# Side-chain swaps in a minibinder against an XkdN-like protein

The target was an XkdN-like protein, of which the sequence used may represent a single domain. Its binding site combined helical surfaces with a stretch of strands and a loop. The binder was a helical miniprotein of 93 residues.

Target sequence: MDMKSFLKQNVRKPEEEKVIATKRVLKENGEPEEWIIKAITNTTDDRLRKNNTKTVNRGKGVYVPELDTTAYLKDLVVNSVVYPDLENKEAQDSWNVMGAGQLLDCLLLPGEYNALVEKVQKINGWDISLPDLVDEAKN

Starting binder sequence: MGDQLRRVAARARHNSGRTYRMGRQVIDALQREHFRAHQELASGRASGERARELRQRIRRLEYFAIQATTLLMPRAPESRFNRLLDAIEAYAQ

Folding the sequences together gives this model.
Amino acid sequence: MDMKSFLKQNVRKPEEEKVIATKRVLKENGEPEEWIIKAITNTTDDRLRKNNTKTVNRGKGVYVPELDTTAYLKDLVVNSVVYPDLENKEAQDSWNVMGAGQLLDCLLLPGEYNALVEKVQKINGWDISLPDLVDEAKN
Amino acid sequence: MGDQLRRVAARARHNSGRTYRMGRQVIDALQREHFRAHQELASGRASGERARELRQRIRRLEYFAIQATTLLMPRAPESRFNRLLDAIEAYAQ
């Protein structure tokens, strides 16, 4: 049984994608900064789900995990963004916030955030695209 | 057990003019099924194939809840939400 296709050096790396997340952040030349996003690993995704799962007391001492999907999505975006470095302390201090998620909230308008969420889900292979296949067939 | 999720998804489709409120009910139904699956696993009564089935169900419900949350964000197209409801209804069968 030949496993050569599964060796690390023979498997394509996930590609980085450049996106303009907002037109409010400009390069020195006046053009919008290009953000860089990349897919996360399954190990990272497991950590994000665990970190955003809270234990809810359902009475009689029964505690059950509940995934905070809003917090998970923000964490997914933060961990998928390669550039800018949302952990940069100078940037966080300039906005008087602590943490990458808060910095992200300062940098993006709600609609810009929503658009970035969609791109991040797509690059991570999350696609509810059965209807997209239907749309492609119409072409 | 999936009956309630199926009914909530069908109701959300029927009331498309109330997408956000109905979408909220879909997320709540997904979290209730998620809770029940975790509770059964925690009880220790699920073995072998049932435990594997519950873990797969938990992952699927988390995926649906994440997608529903995304699609309730402002400016998400209603047609994408309806496609999610199709997937949920198919899964809940």

All structures and binding effects described here were computed rather than measured, and they may be mistaken. Each variant carried one swap in the binder and was compared with the reference, meaning the best design up to that point. The starting design served as the first reference.

## F35W

Phe35, on the binder's second helix, lay against the target's strand residues Arg58 and Val64. Relative to the reference, F35W was predicted to be neutral for binding. Tryptophan kept the contact with Val64 but not the one with Arg58, so a larger aromatic ring appeared to offer no advantage. The swap was not retained.

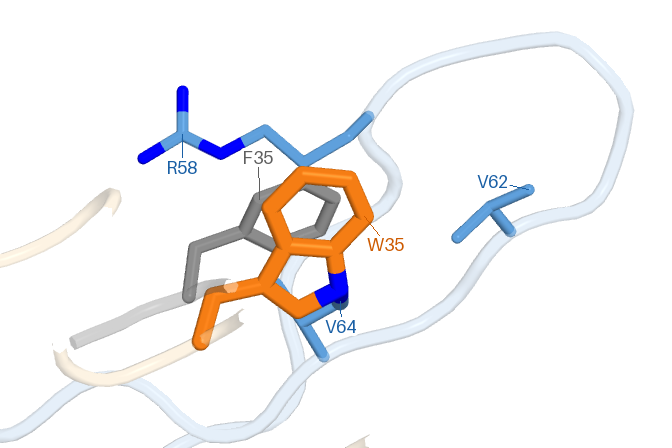
F35W beside target Arg58, Val62 and Val64, with the old side chain in gray, the new one in orange and target residues in blue. Here and below, any dashes link polar atoms that lie close in one sampled model; a bond that most other predictions lack is treated as absent in the text.

## I66L

Ile66, on the binder's third helix, rested on a hydrophobic patch formed by target Leu67, Tyr72 and Leu73. The I66L variant was predicted to bind worse than the reference and was set aside. It could not be placed on the target with confidence. Leucine matches isoleucine in size but branches farther from the backbone, which suggested that this patch required a particular shape as well as a nonpolar surface.

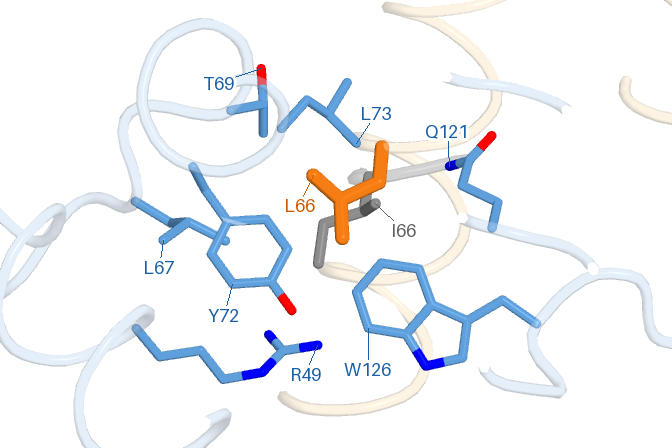
I66L with target Leu67, Tyr72, Leu73 and their neighbours.

## R59Y

Arg59 of the binder's third helix sat close to target Arg49, bringing like charges together. With R59Y, predicted binding held steady. The tyrosine lay against Arg49, while binder Arg60 gained a hydrogen bond to the backbone of target Glu136 and binder Ile66 reached target Thr69. Removing a repulsion might have been expected to help, but the target's acidic Asp45 and Asp46 were also nearby and may have compensated for it. Arginine was kept.

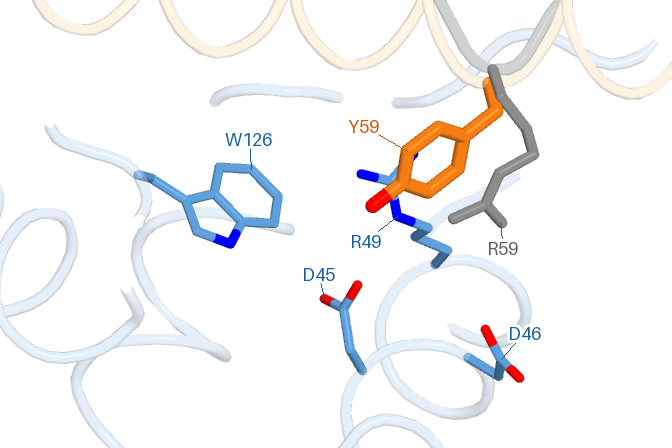
R59Y with target Asp45, Asp46, Arg49 and Trp126.

## E62P

Binder Glu62, in the third helix, formed a salt bridge with target Arg49 and touched Leu67. E62P was computed to be detrimental to binding, and the reference stood. No reliable model of the complex emerged. Proline removed the negative charge and, lacking a backbone amide hydrogen, could also have distorted the helix; this variant could not separate those effects.

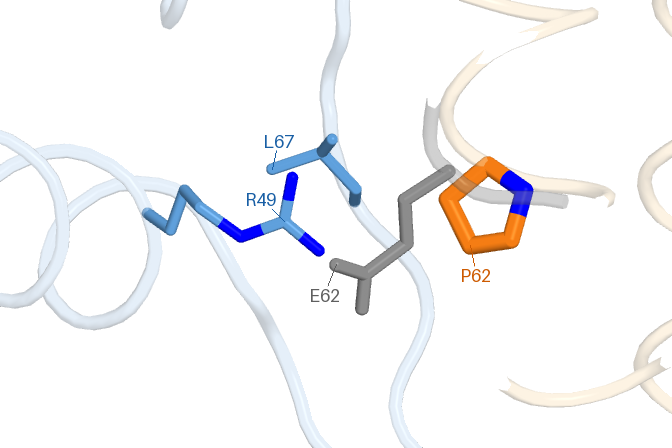
E62P with target Arg49 and Leu67.

## I66T

This swap placed threonine where binder Ile66 met target Leu67, Tyr72 and Leu73. Compared with the reference, I66T was expected to bind worse and was discarded. Its position on the target was uncertain. Threonine preserves the branching of isoleucine but is shorter and carries a hydroxyl, so branching alone seemed insufficient for this nonpolar patch.

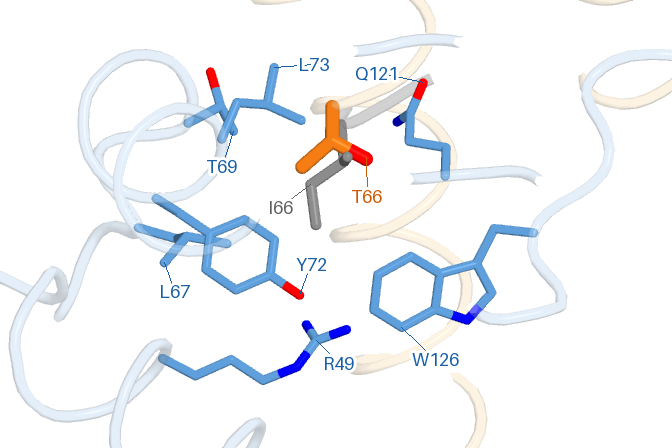
I66T with target Leu67, Tyr72, Leu73 and surrounding residues.

## H34V

His34, on the binder's second helix, only grazed target Pro65 and Leu67. With H34V, modelled binding was essentially unchanged. Valine made no consistent contact with the target. Elsewhere, binder Tyr63 gained a hydrogen bond to target Ser129 and binder Ile66 touched target Thr69, while binder Gln67 lost its contact with target Ile128. The histidine apparently contributed little in this design, but with nothing gained overall it was left in place.

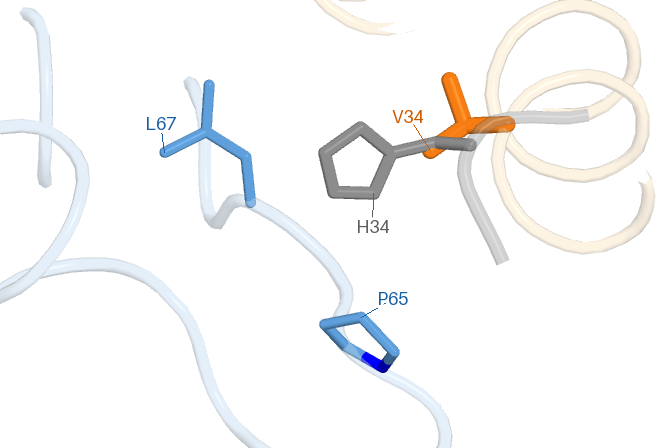
H34V with target Pro65 and Leu67.

## I66S

Here serine replaced binder Ile66 against target Leu67, Tyr72 and Leu73. I66S was predicted to be detrimental relative to the reference and was rejected. Again, no bound arrangement could be assigned with confidence. A small polar side chain would probably leave the patch poorly covered. Together with the leucine and threonine variants, this pointed to a need for both the nonpolar bulk and the shape of isoleucine.

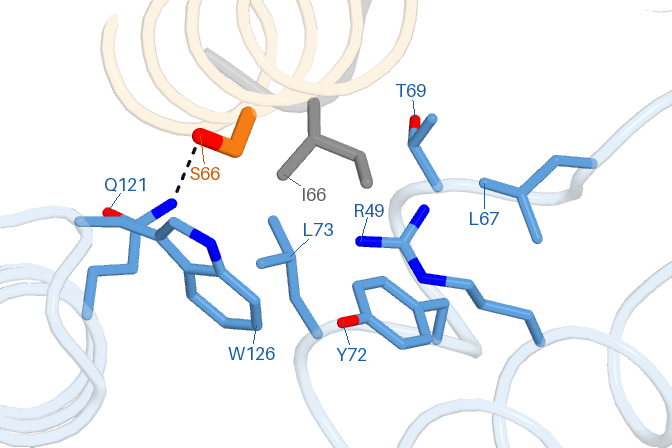
I66S with target Leu67, Tyr72, Leu73 and nearby residues.

## E62M

Methionine was substituted for binder Glu62, the residue that paired with target Arg49 and lay against Leu67. The E62M variant was predicted to bind less well than the reference and was not kept. The modelled complex was unreliable. Methionine suits a helix and could in principle touch a leucine, so helix distortion was an unlikely cause. The simplest explanation for both swaps at this position was loss of the salt bridge.

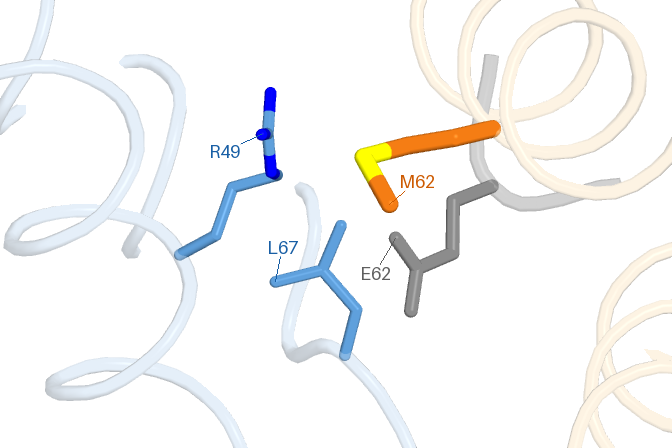
E62M with target Arg49 and Leu67.

## F35M

F35M exchanged the binder's ring over target Arg58 and Val64 for a flexible nonpolar chain. With this swap, predicted binding stayed level, and the reference was unchanged. Like tryptophan, methionine contacted Val64 alone; binder Gln67 also lost touch with target Ile128. Neither an aromatic ring nor its contact with Arg58 seemed necessary.

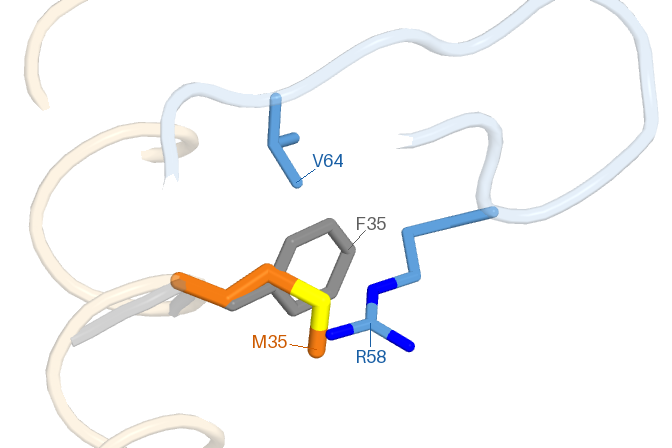
F35M with target Arg58 and Val64.

## F35G

F35G removed the binder side chain that lay against target Arg58 and Val64 altogether. The swap was computed to be beneficial for binding, and this variant became the reference. Glycine scarcely reached Val64. Binder Ile66 gained contact with target Thr69, but binder Gln67 lost target Ile128, and binder Thr70 lost its hydrogen bond and packing with target Gln121.

These contacts did not explain the gain. One possibility was that phenylalanine, tryptophan and methionine all crowded the target's strands, whereas glycine let the helix settle more comfortably.

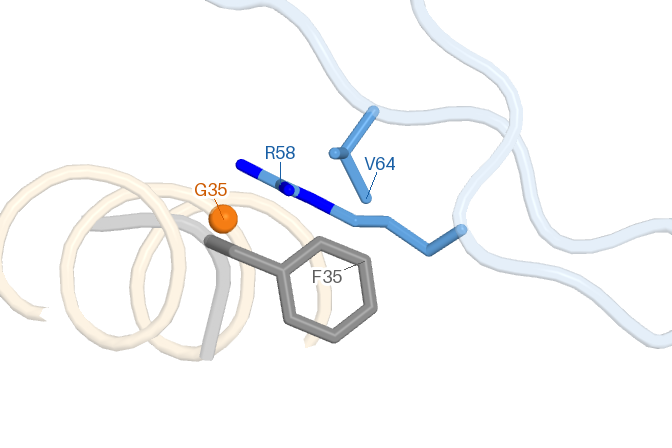
F35G with target Arg58 and Val64.

## M73Q

Binder Met73, near the end of the third helix, lay against Asn114 on a target helix. Relative to the F35G reference, M73Q was predicted to bind better and was carried forward. Glutamine preserved the packing and added a hydrogen bond to Asn114. It has a reach similar to that of methionine but ends in an amide, which plausibly made it the better partner for a polar asparagine.

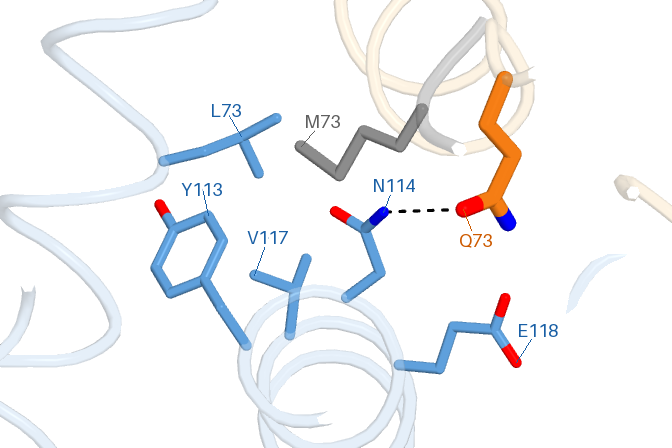
M73Q with target Asn114 and the nearby Leu73, Tyr113, Val117 and Glu118.

## Y63F

Tyr63, on the binder's third helix, contacted target Leu133. With Y63F, predicted binding remained level with that of the F35G/M73Q reference. Phenylalanine made the same contact, suggesting that the ring provided the packing and that the hydroxyl mattered little. Tyrosine was retained.

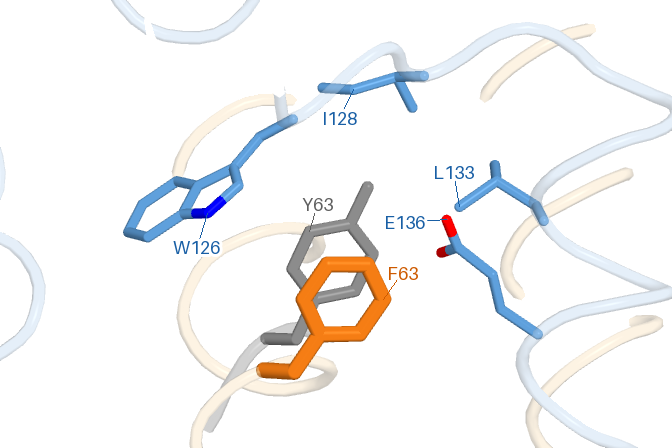
Y63F with target Trp126, Ile128, Leu133 and Glu136.

## R80M

Arg80, on the binder's fourth helix, had formed a salt bridge with target Glu118 in the starting design, but in the current reference it merely brushed target Ile128. R80M was predicted to be neutral for binding and was not adopted. Methionine settled against Ile128, a reasonable nonpolar pairing, but the contact was perhaps too peripheral to matter.

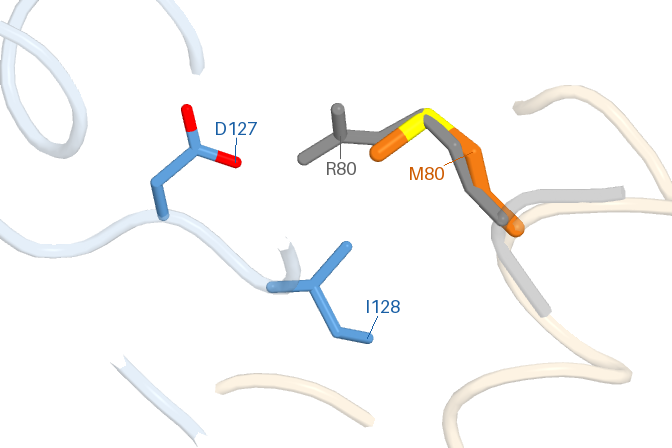
R80M with target Asp127 and Ile128.

## Q31N

Gln31, on the binder's second helix, lay against target Glu66 and hydrogen-bonded to the backbone of Leu67, while its own backbone bonded to target Arg58. The Q31N variant was expected to bind about as well as the reference, which stayed in place. The shorter asparagine lost those hydrogen bonds but formed one with Glu66 and still lay against it. The amide's new partner may have made up for the old ones.

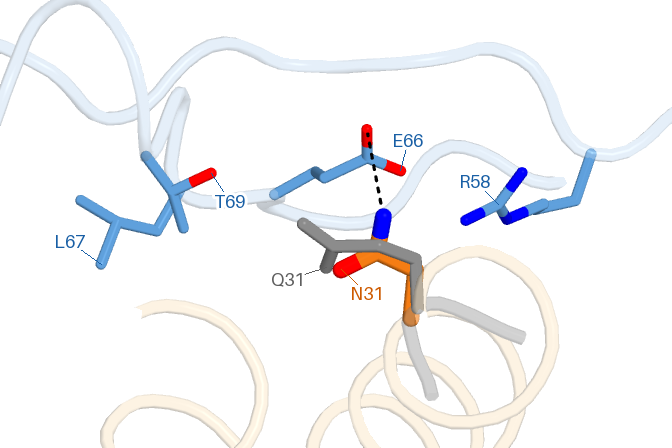
Q31N with target Arg58, Glu66, Leu67 and Thr69.

## H38V

Binder His38, farther along the second helix, rested on target Pro65. With H38V, predicted binding weakened, so histidine was kept. Valine still touched Pro65, and loss of that contact therefore could not account for the result. A flat imidazole may have covered the proline ring better than a short branched side chain, and valine is also poorly suited to helices.

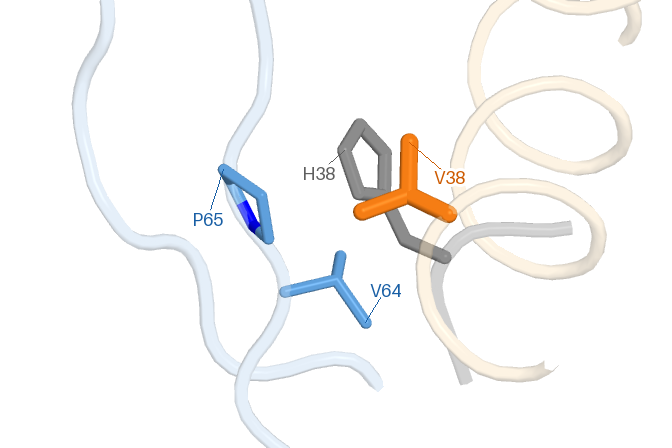
H38V with target Val64 and Pro65.

## P74A

Pro74, at the end of the binder's third helix, had no persistent contact with the target. Relative to the reference, P74A was predicted to be strongly beneficial for binding, and it was adopted. Alanine made only glancing contact with target Asn114 and Glu118. However, the backbone of the neighbouring binder Gln73 gained a hydrogen bond to Asn114, while binder Ile66 lost its contact with target Thr69.

So large an effect was unlikely to come from the methyl group's own contacts. Replacing proline restores a backbone amide hydrogen and relaxes a conformational constraint, which may have let the end of the helix fit the target better.

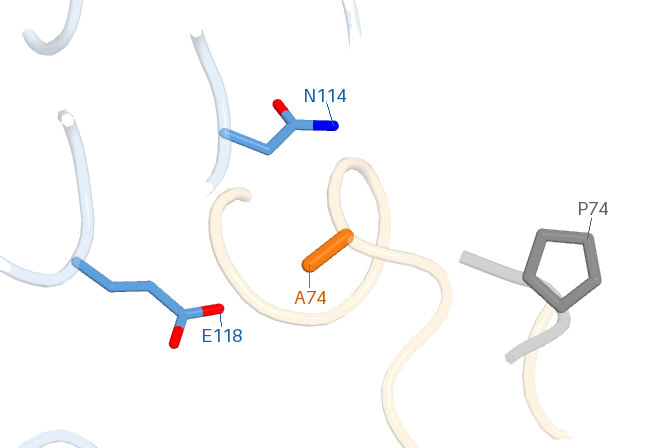
P74A with target Asn114 and Glu118, the previous binder superimposed on the new pose.

## The F35G/M73Q/P74A design

The best design overall combined F35G, M73Q and P74A. It was predicted to bind far better than the starting design, and its interface was modelled with confidence.

Final binder sequence: MGDQLRRVAARARHNSGRTYRMGRQVIDALQREHGRAHQELASGRASGERARELRQRIRRLEYFAIQATTLLQARAPESRFNRLLDAIEAYAQ

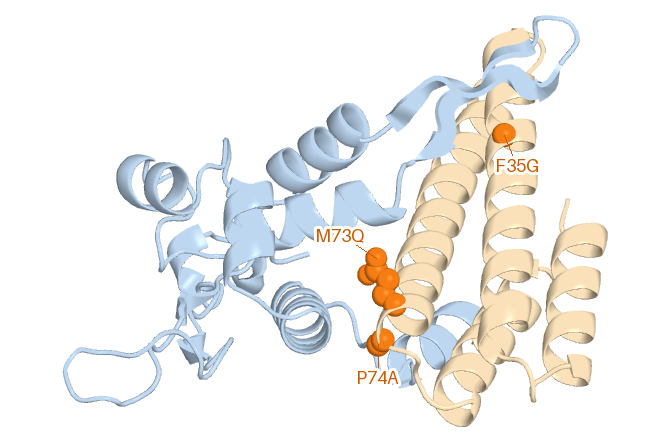
The whole final complex, with the target in pale blue, the binder in pale orange and the side chains that differ from the start as orange spheres.

## What the predictions favored for this target

The predictions favored an interface centred on the binder's third helix. Position 66 called for isoleucine, which in the final model lay against target Leu67, Tyr72, Leu73 and Trp126. Position 62 called for an acidic side chain, here glutamate, opposite target Arg49. At the end of this helix, glutamine was preferred at 73, facing target Asn114, and alanine at 74. Binder Thr69 and Thr70 hydrogen-bonded to target Thr69 and Gln121, respectively, although neither was varied.

Along the target's strands, the predictions favored histidine at binder position 38 against target Pro65, and glycine over the bulky residues tried at 35. Either amide served at binder position 31, as did either ring at 63, and positions 34, 59 and 80 tolerated the swaps tested. The choices to avoid, on these predictions, were reshaping or shrinking Ile66, removing the charge of Glu62, placing valine at 38 and leaving proline at 74.